# An antibody Fv against a Brachyspira SbsA Ig-like domain-containing protein

Target, the SbsA Ig-like domain-containing protein from Brachyspira (possibly a single domain of it): MTKHINKIIILIVSVFILSCSNKVTNPGNKVTISKRKGTYEGIAIRPTFRMRIMFKLDDQANIIYLERSSGKPVITEDKKINISTDVYSIATEFSFVLESTTYTIQFNSDSEISGGKLLENNSSTGENNNYDLTKIE

Starting Fv, with heavy (H:) and light (L:) chains each numbered sequentially: VH: QVQLQESGAEVMKPGASVKISCKATGYTFTSYSMEWVKQRPGHGLEWIGEIYPKKGYPYYNEKFKGKATFTADTSSNTAYMQLSSLTSEDSAVYYCARRVGSVFYWGQGTTLTVSS VL: DIELTQSPATLSVTPGDSVSLSCRASQSIRFYLHWYQQKSHESPRLLIKYAKRLASGIPSRFSGSGSGTDFTLSINSVETEDFGMYFCQQSHEFPFTFGGGTKLEIK

The two are predicted to dock like this:
């Protein structure tokens, strides 16, 4: 008796799941965050100087490496930071916090794997930096 | 489709100034820095500096500060380099280049000859 | 400023030979090394970016290797259109600098 009830409940749930699954939007040509994996170089354009940042993004939407011009990384594999719990996200903006600094990645397009911008905002000092991003691998 | 068209060859006298143009087509001009590079026989390639057209922010190799001045006209998608107080050492081919990340995509070059 | 030393200054080869061109940096530039080809009376053309990555439209007979201070551009089976100048460029820090070049010429 209980086995048949559980079987009916499973069938009803399966039908509902299939109906909901049919609403899963195929991104088509859209670029998911998992497809953006790679190494990015950022160059900040300031009135009298330039600064560089480099970071690596894996296929699980983690920042696994980040370094600034000094060459000392501030993020390494053992301290990786997840920027999206949904690796199929087609959003073009993602943020993460490291100490007092908020980093915001703004990809140029949801249809091409091109560069973008990285915003760096330090809440302790009020310092803001904008980097023009290029995917280098 | 991306093209950088530089102005034509120039023959100048010592002490004069010259302005070389670089017209960009086939990409969003304001989104990439424009580089300037000097080439002389026997001296190779020397990076003069760059300008970021969106902000008009130049950045010069210290060696060329006071010699080169960069400007950009976003209405005509044209970058300019002015060279002042010309000497024979300024005789060279001058390239503009679009910088994508850290790599350059070059114009055809402008030959400058400075002679008396 | 970071100096890039290219060697040899001139390579004389026969089409079909395989060659290697060296670029040595005065300090570590990690992978921030790029290679350009310049044929006579032409502007430079990007071949290799970030030490090892072949640029779009460049034949696979070209390859790059190295990291840190020692870098190599390799041409497997040189073709007649490959003769010309080859320059390395570093982008590890400003000012960007170039090597003195290697001339690849027909023997």
């Amino acid at each position: 008796m209980t086995k048949h009830i559980n079987k009916i409940i499973i069938l009803i749930v399966s039908v509902f799941i299939l109906s909901c699954s049919n609403k899963v939007t195929n991104p088509g040509n859209k670029v998911t965050i998992s497809k953006r994996k790679g190494t990015y170089e950022g160059i900040a354009i300031r009135p009298t100087f330039r600064m560089r940042i480099m970071f690596k993004l894996d296929d699980q939407a983690n920042i696994i490496y980040l370094e600034r011009s000094s060459g000392k990384p501030v993020i390494t594999e053992d301290k990786k930071i997840n920027i999206s719990t949904d690796v199929y996200s087609i959003a073009t903006e993602f943020s993460f916090v490291l100490e007092s600094t908020t980093y915001t990645i703004q990809f140029n397009s949801d249809s091409e794997i091109s560069g973008g911008k990285l915003l760096e905002n330090n809440s302790s000092t009020g310092e803001n930096n904008n980097y023009d991003l290029t995917k280098i691998e | 489709q991306v093209q950088l068209q530089e102005s034509g060859a120039e023959v100048m006298k010592p002490g004069a100034s010259v302005k070389i143009s670089c017209k960009a087509t086939g990409y969003t001009f304001t989104s990439y820095s424009m580089e300037w590079v000097k080439q002389r026989p026997g001296h190779g390639l020397e990076w003069i500096g760059e300008i970021y057209p969106k902000k008009g922010y130049p950045y010069y190799n210290e060696k060329f500060k006071g010699k080169a001045t960069f400007t950009a006209d976003t209405s005509s998608n044209t970058a300019y380099m002015q060279l002042s107080s010309l000497t024979s050492e300024d005789s060279a081919v001058y390239y503009c280049a679009r910088r994508v990340g850290s790599v350059f995509y070059w114009g055809q070059g402008t030959t400058l000859t400075v002679s008396s | 400023d970071i100096e890039l030393t290219q060697s040899p200054a001139t390579l004389s080869v026969t089409p079909g030979d395989s060659v290697s061109l060296s670029c040595r940096a005065s300090q570590s530039i990690r992978f921030y090394l790029h290679w350009y080809q310049q044929k006579s009376h032409e502007s430079p053309r990007l071949l290799i970016k970030y030490a090892k990555r072949l640029a779009s439209g460049i034949p696979s007979r070209f390859s790059g290797s190295g990291s840190g201070t020692d870098f190599t551009l390799s041409i497997n089976s040189v073709e007649t259109e490959d003769f010309g100048m080859y320059f390395c460029q570093q982008s590890h820090e400003f000012p960007f600098t170039f090597g003195g070049g290697t001339k690849l010429e027909i023997k």

All structures here, and every gain, loss or tie, are computed rather than measured.

## CDR-L1 and CDR-L3 around the target's R52

The first mutant combines L:R30->N and L:H92->F, and is predicted to improve binding. In CDR-L1, L:R30 gives up a salt bridge with the target's E67, and the asparagine only grazes M54 and E67 (residues without a prefix are always the target's). In CDR-L3, L:F92 keeps the histidine's backbone hydrogen bond to R52 and adds packing against S70. R52 also trades a hydrogen bond with the L:S91 backbone for one with L:Y32.

The new packing may outweigh the lost salt bridge, though the two substitutions cannot be judged separately. Both are carried forward in the running best.

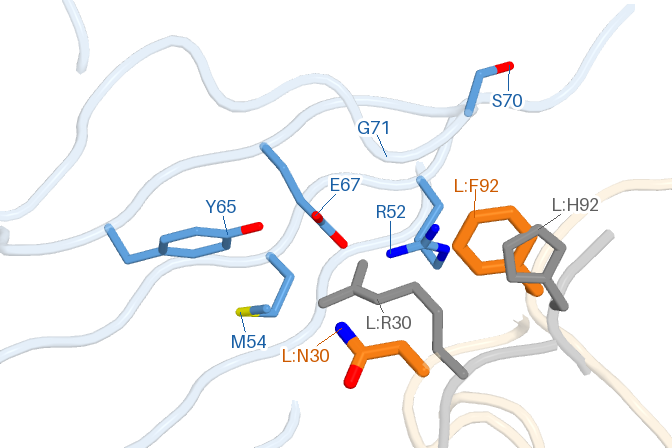
L:H92->F and L:R30->N near R52, M54, E67 and S70, with old side chains in gray, new ones in orange and target residues in blue. Each close-up shows one of several predicted models, with close polar atoms joined by dashes; the discussion ignores those that don't recur across predictions.

With L:Y32->S alone, the modelled interface improves again. The tyrosine lies against E41 and R52 and hydrogen-bonds to R52, whereas the serine hardly reaches either. Its neighbours adjust: L:N30 now packs against M54, L:F92 rests on R52, and L:F31 shifts from I136 to E137. The ring, for all its contacts, may have been keeping the surrounding residues from settling onto the target. The serine joins the running best.

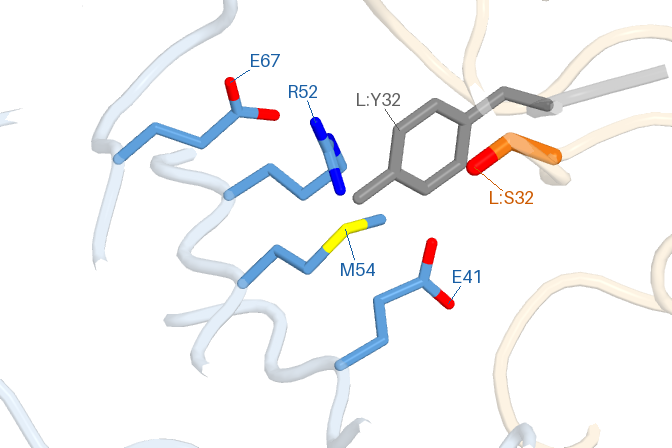
L:Y32->S beside E41, R52, M54 and E67.

## The CDR2 loops and their neighbours

The triple mutant H:Y52->F, L:F31->I and L:Y50->L is expected to reduce affinity. In CDR-H2, phenylalanine covers I45 just as tyrosine does. L:I31 loses the aromatic ring's contact with E137 and finds no steady replacement. In CDR-L2, L:L50 packs on I136 and E137 but has no hydroxyl to continue the hydrogen bond to E41.

New hydrogen bonds form elsewhere, including one from L:N30 to Y65, while L:R53 lets go of the K135 backbone and packing on I43 and M54 is lost. Removing a partner of the E41 carboxylate is a plausible cost, but any of the three substitutions could contribute. None is kept.

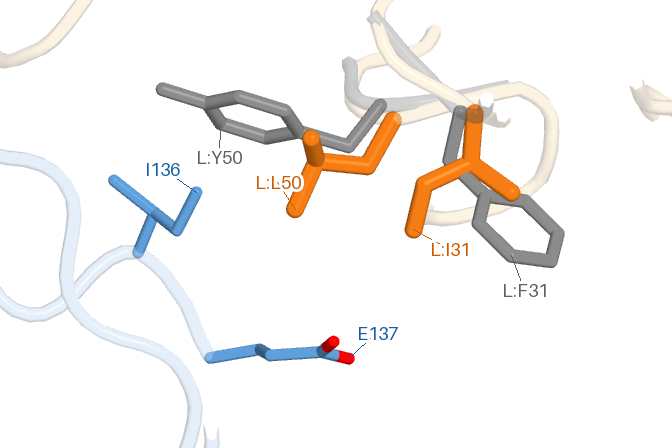
L:Y50->L and L:F31->I beside I136 and E137, with the old binder laid onto the new pose.

## The CDR-L3 edge

L:S91->N scores below the running best and is dropped. Serine and asparagine both make only glancing contact with E41 and R52, so the contacts do not explain the loss.

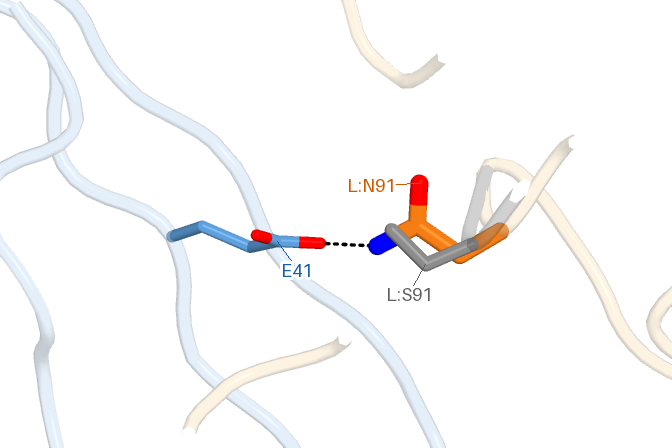
L:S91->N next to E41.

For L:E93->F, predicted binding is essentially unchanged. The glutamate packs against S70 and hydrogen-bonds to it, while the phenylalanine merely brushes S69. Contacts from L:N30 to M54, L:F31 to E137 and L:R53 to the K135 backbone also disappear. The S70 hydrogen bond seems dispensable, perhaps because water can satisfy such polar groups equally well. The running best keeps its glutamate.

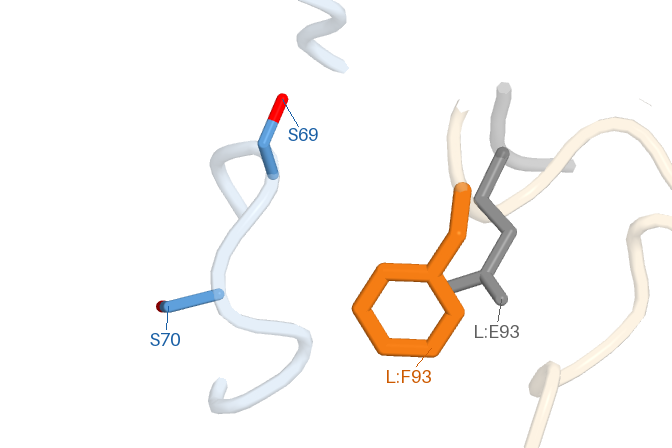
L:E93->F beside S69 and S70.

## The I45 patch and CDR-L1

When H:Y57->E and H:G101->Y are made together, the modelled interface deteriorates sharply. In the running best, H:Y57 of CDR-H2 spreads across I45, R46 and P47 and makes a backbone hydrogen bond to R50, while H:G101 of CDR-H3 sits just within reach of I43 and T134. The mutant cannot be placed reliably on the target, so there are no new contacts to read. A carboxylate would be a poor match for the nonpolar I45 and P47, but this pair alone cannot show which substitution is responsible. Both are discarded.

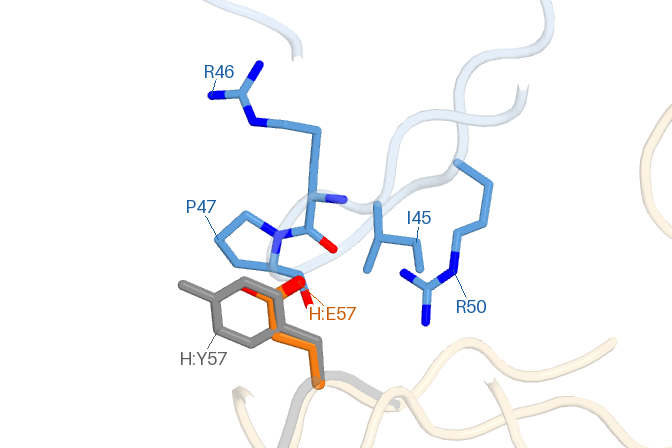
H:Y57->E near I45, R46, P47 and R50, with the mutant laid onto the earlier design's pose.

The combination of H:Y52->H, L:N30->R and L:F31->L is expected to enhance affinity. Restoring the arginine brings back the salt bridge with E67, and its long side chain now packs against Y65 as well as M54. H:H52 retains the contact with I45, which H:K55 now joins, and L:L31 takes over the contact with E137. The hydrogen bond from L:E93 to S70 goes.

The arginine is the most visible change, since it serves both a charged partner and a nonpolar surface. Still, it arrives with two other substitutions, and the earlier mutant that removed it also scored higher, so its own share is uncertain. All three enter the running best.

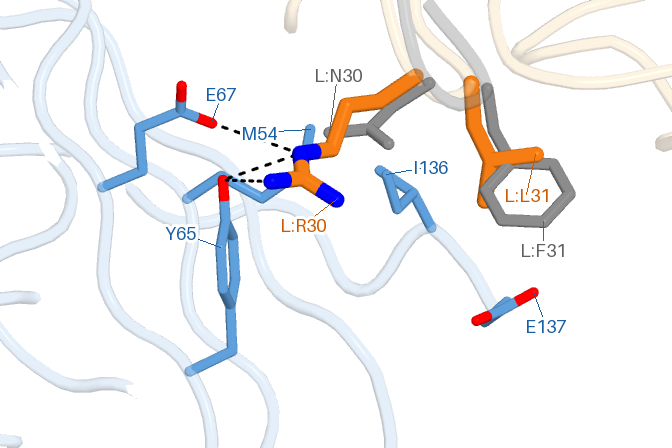
L:N30->R and L:F31->L among M54, Y65, E67, I136 and E137.

## Around E41 and the periphery

Pairing H:S102->A with L:A51->Y leaves the modelled interaction about as strong as before. Without its hydroxyl, the CDR-H3 residue can no longer hydrogen-bond to E41. L:A51 has no steady target contact, and the tyrosine only skims E137. L:R30 also comes off M54 and Y65, and L:Y50 off T134. E41 has other partners in L:S32 and L:Y50, which may make one hydroxyl expendable. Neither substitution is adopted.

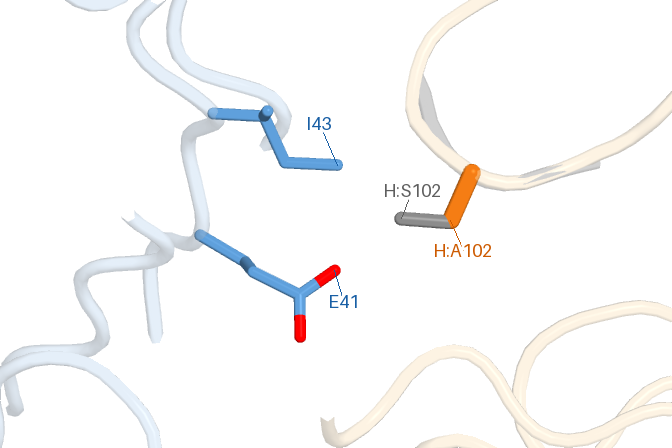
H:S102->A beside E41 and I43.

H:Y32->S with L:E93->F scores level with the running best, which stays as it is. Position H:32, in CDR-H1, makes no lasting contact as either residue. L:E93 has none in this background, and the phenylalanine again just brushes S69. L:Y50 gains packing on E41 and L:F92 on M54, while H:Y59 loses T48. Both substituted positions appear to lie outside the working part of the interface.

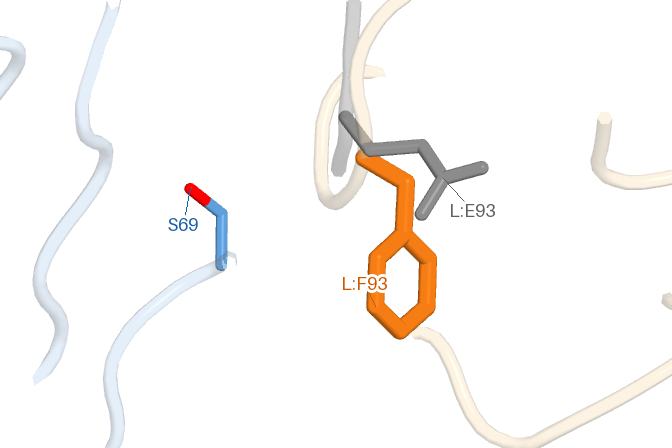
L:E93->F next to S69.

## The light chain between E41 and E137

The reversion L:S32->Y is predicted to impair binding. In the current running best, the serine hydrogen-bonds to E41. The tyrosine replaces that bond with its former packing on E41 and R52 and its hydrogen bond to R52, while L:R30 loses M54 and Y65 and L:Y50 loses T134.

This single substitution has now been made in both directions, in different backgrounds, and the predictions favor serine each time. That supports the idea that a bulky ring here interferes with its neighbours. The serine stays.

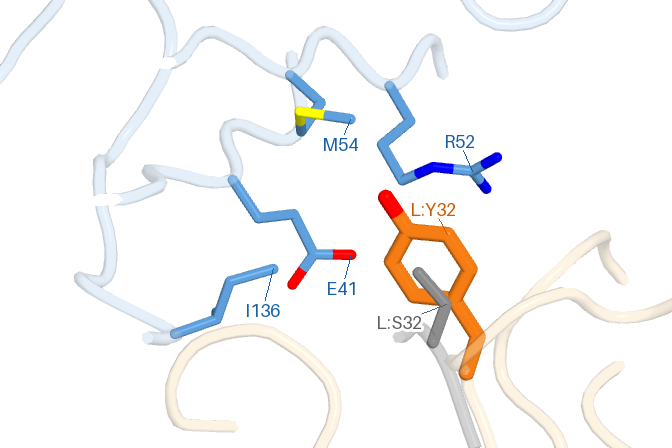
L:S32->Y among E41, R52, M54 and I136.

With L:L31->F and L:R53->T, the modelled interaction gets weaker. The phenylalanine leaves E137 for T39, M54 and I136. L:R53 packs along I136 and hydrogen-bonds to the K135 backbone, but the much shorter threonine loses that bond and scarcely meets I136. L:R30 also loses M54 and L:Y50 loses T134, although L:E93 regains its bond to S70. The loss of reach toward the target's C-terminal strand may matter, as may the larger ring at L:31. The pair is set aside.

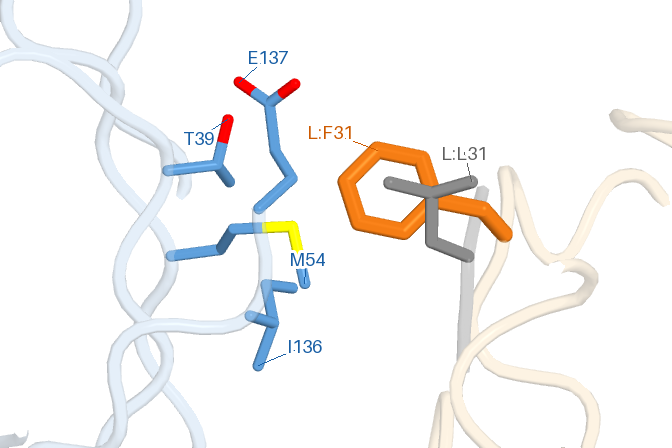
L:L31->F with T39, M54, I136 and E137.

L:S32->G together with L:R53->Y also falls below the running best and is not retained. Glycine gives up the hydrogen bond to E41 and has no steady contact of its own. L:Y53 packs on I136 and E137 and hydrogen-bonds to E137, in place of the arginine's bond to the K135 backbone. L:Y50 gains E41 but loses T134, and the contacts of L:R30 with M54 and L:L31 with E137 go too. Position L:32 may need a hydroxyl as well as small size, or arginine may better suit the strand that ends in the acidic E137. This mutant cannot distinguish the two.

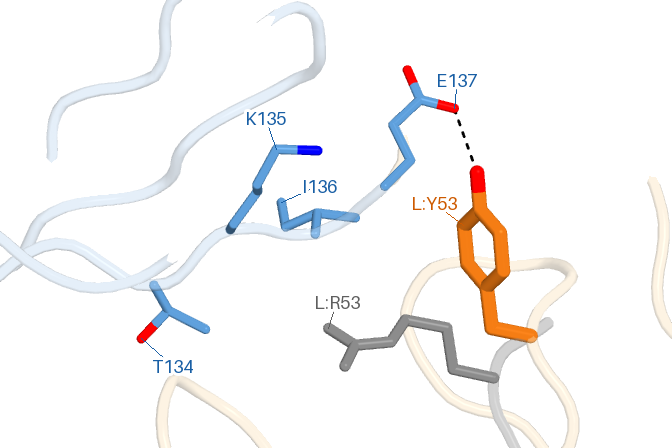
L:R53->Y along T134, K135, I136 and E137.

## The heavy chain over I45, R46 and P47

H:Y57->I is expected to reduce affinity. Isoleucine keeps the packing on I45 and P47 and the backbone hydrogen bond to R50, but it does not reach R46. L:Y50 picks up contact with E41. Hydrophobicity alone seems insufficient here, probably because a branched side chain covers less of the patch than a flat ring. The tyrosine is retained.

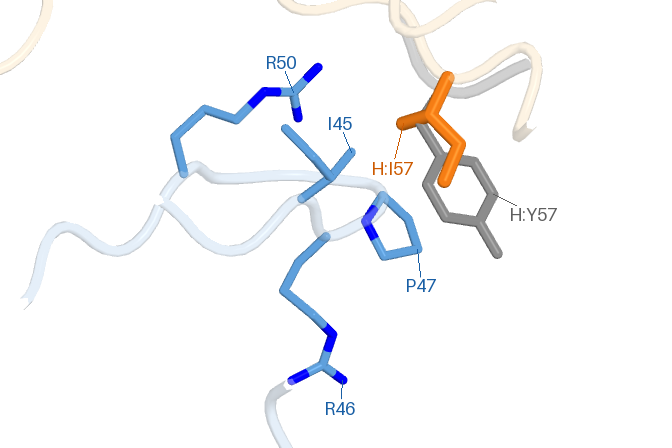
H:Y57->I over I45, R46, P47 and R50.

H:Y57->V likewise scores below the running best and is dropped. Valine loses both I45 and R46, leaving only P47 and the backbone bond to R50, while the hydrogen bond from L:E93 to S70 reappears. Since the backbone bond survives in both single mutants, the tyrosine's advantage probably lies in its side-chain packing.

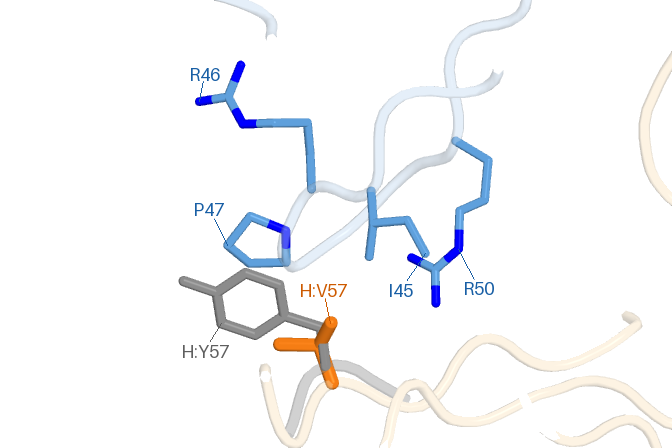
H:Y57->V facing I45, R46, P47 and R50.

Combining H:Y57->A with H:G101->Y makes no appreciable difference to predicted binding. Like valine, alanine keeps only P47 and the backbone bond to R50. However, where glycine barely met I43 and T134, H:Y101 packs against D132, L133 and T134. That new surface may make up for what is lost at H:57, although neither substitution is tested alone.

Tyrosine at H:101 can evidently be accommodated, which points to the glutamate as the likelier problem in the earlier H:Y57->E pair, with the caveat that the background has since changed. The running best is unchanged.

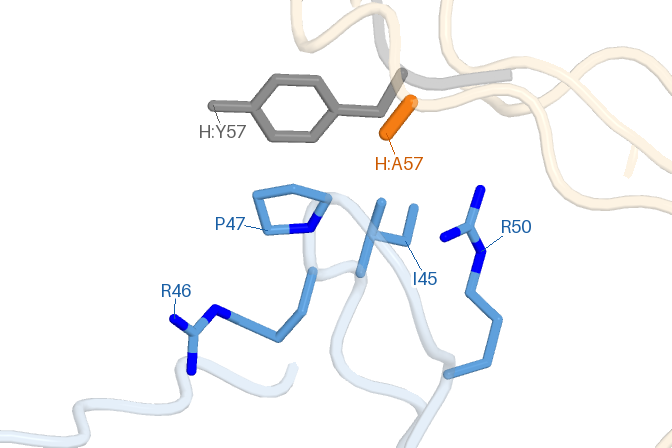
H:Y57->A opposite I45, R46, P47 and R50.

## The complex as a whole

The best design overall is the one produced by H:Y52->H, L:N30->R and L:F31->L. It scores far above the starting Fv, and its interface is predicted with confidence. Because L:R30 has returned, the net substitutions are H:Y52->H, L:F31->L, L:Y32->S and L:H92->F.

Final Fv: VH: QVQLQESGAEVMKPGASVKISCKATGYTFTSYSMEWVKQRPGHGLEWIGEIHPKKGYPYYNEKFKGKATFTADTSSNTAYMQLSSLTSEDSAVYYCARRVGSVFYWGQGTTLTVSS VL: DIELTQSPATLSVTPGDSVSLSCRASQSIRLSLHWYQQKSHESPRLLIKYAKRLASGIPSRFSGSGSGTDFTLSINSVETEDFGMYFCQQSFEFPFTFGGGTKLEIK

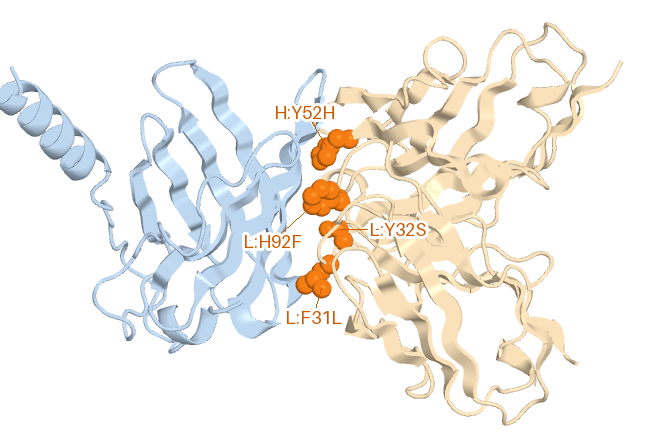
The whole final complex, with the target in pale blue, the binder in pale orange and side chains that differ from the start as orange spheres.

## What this target wants

On the heavy-chain side, the predictions favor broad aromatic cover from I45 to R50. Tyrosine at H:57 spans I45, R46 and P47, assisted on I45 by H:H52 and H:K55. R50 is held by a salt bridge from H:E50 and by packing from H:Y59 and L:F94, despite the like charge of H:R99 nearby. Those supporting positions around R50 are never varied, so their roles rest on the model alone.

On the light-chain side, the clearest preference is for serine over tyrosine at L:32, where it joins L:Y50 and H:S102 in offering hydroxyls to E41. The favored design also has arginine at L:30 across M54, Y65 and E67, leucine at L:31 against E137, phenylalanine at L:92 on R52 and E67, and arginine at L:53 along K135 and I136. The evidence for these four comes only from combined substitutions. L:93 and H:32 appear tolerant.

The predictions argue against tyrosine at L:32, asparagine at L:91, and isoleucine or valine at H:57. More tentatively, they disfavor an acidic residue at H:57, glycine at L:32, and replacing L:Y50 or L:R53.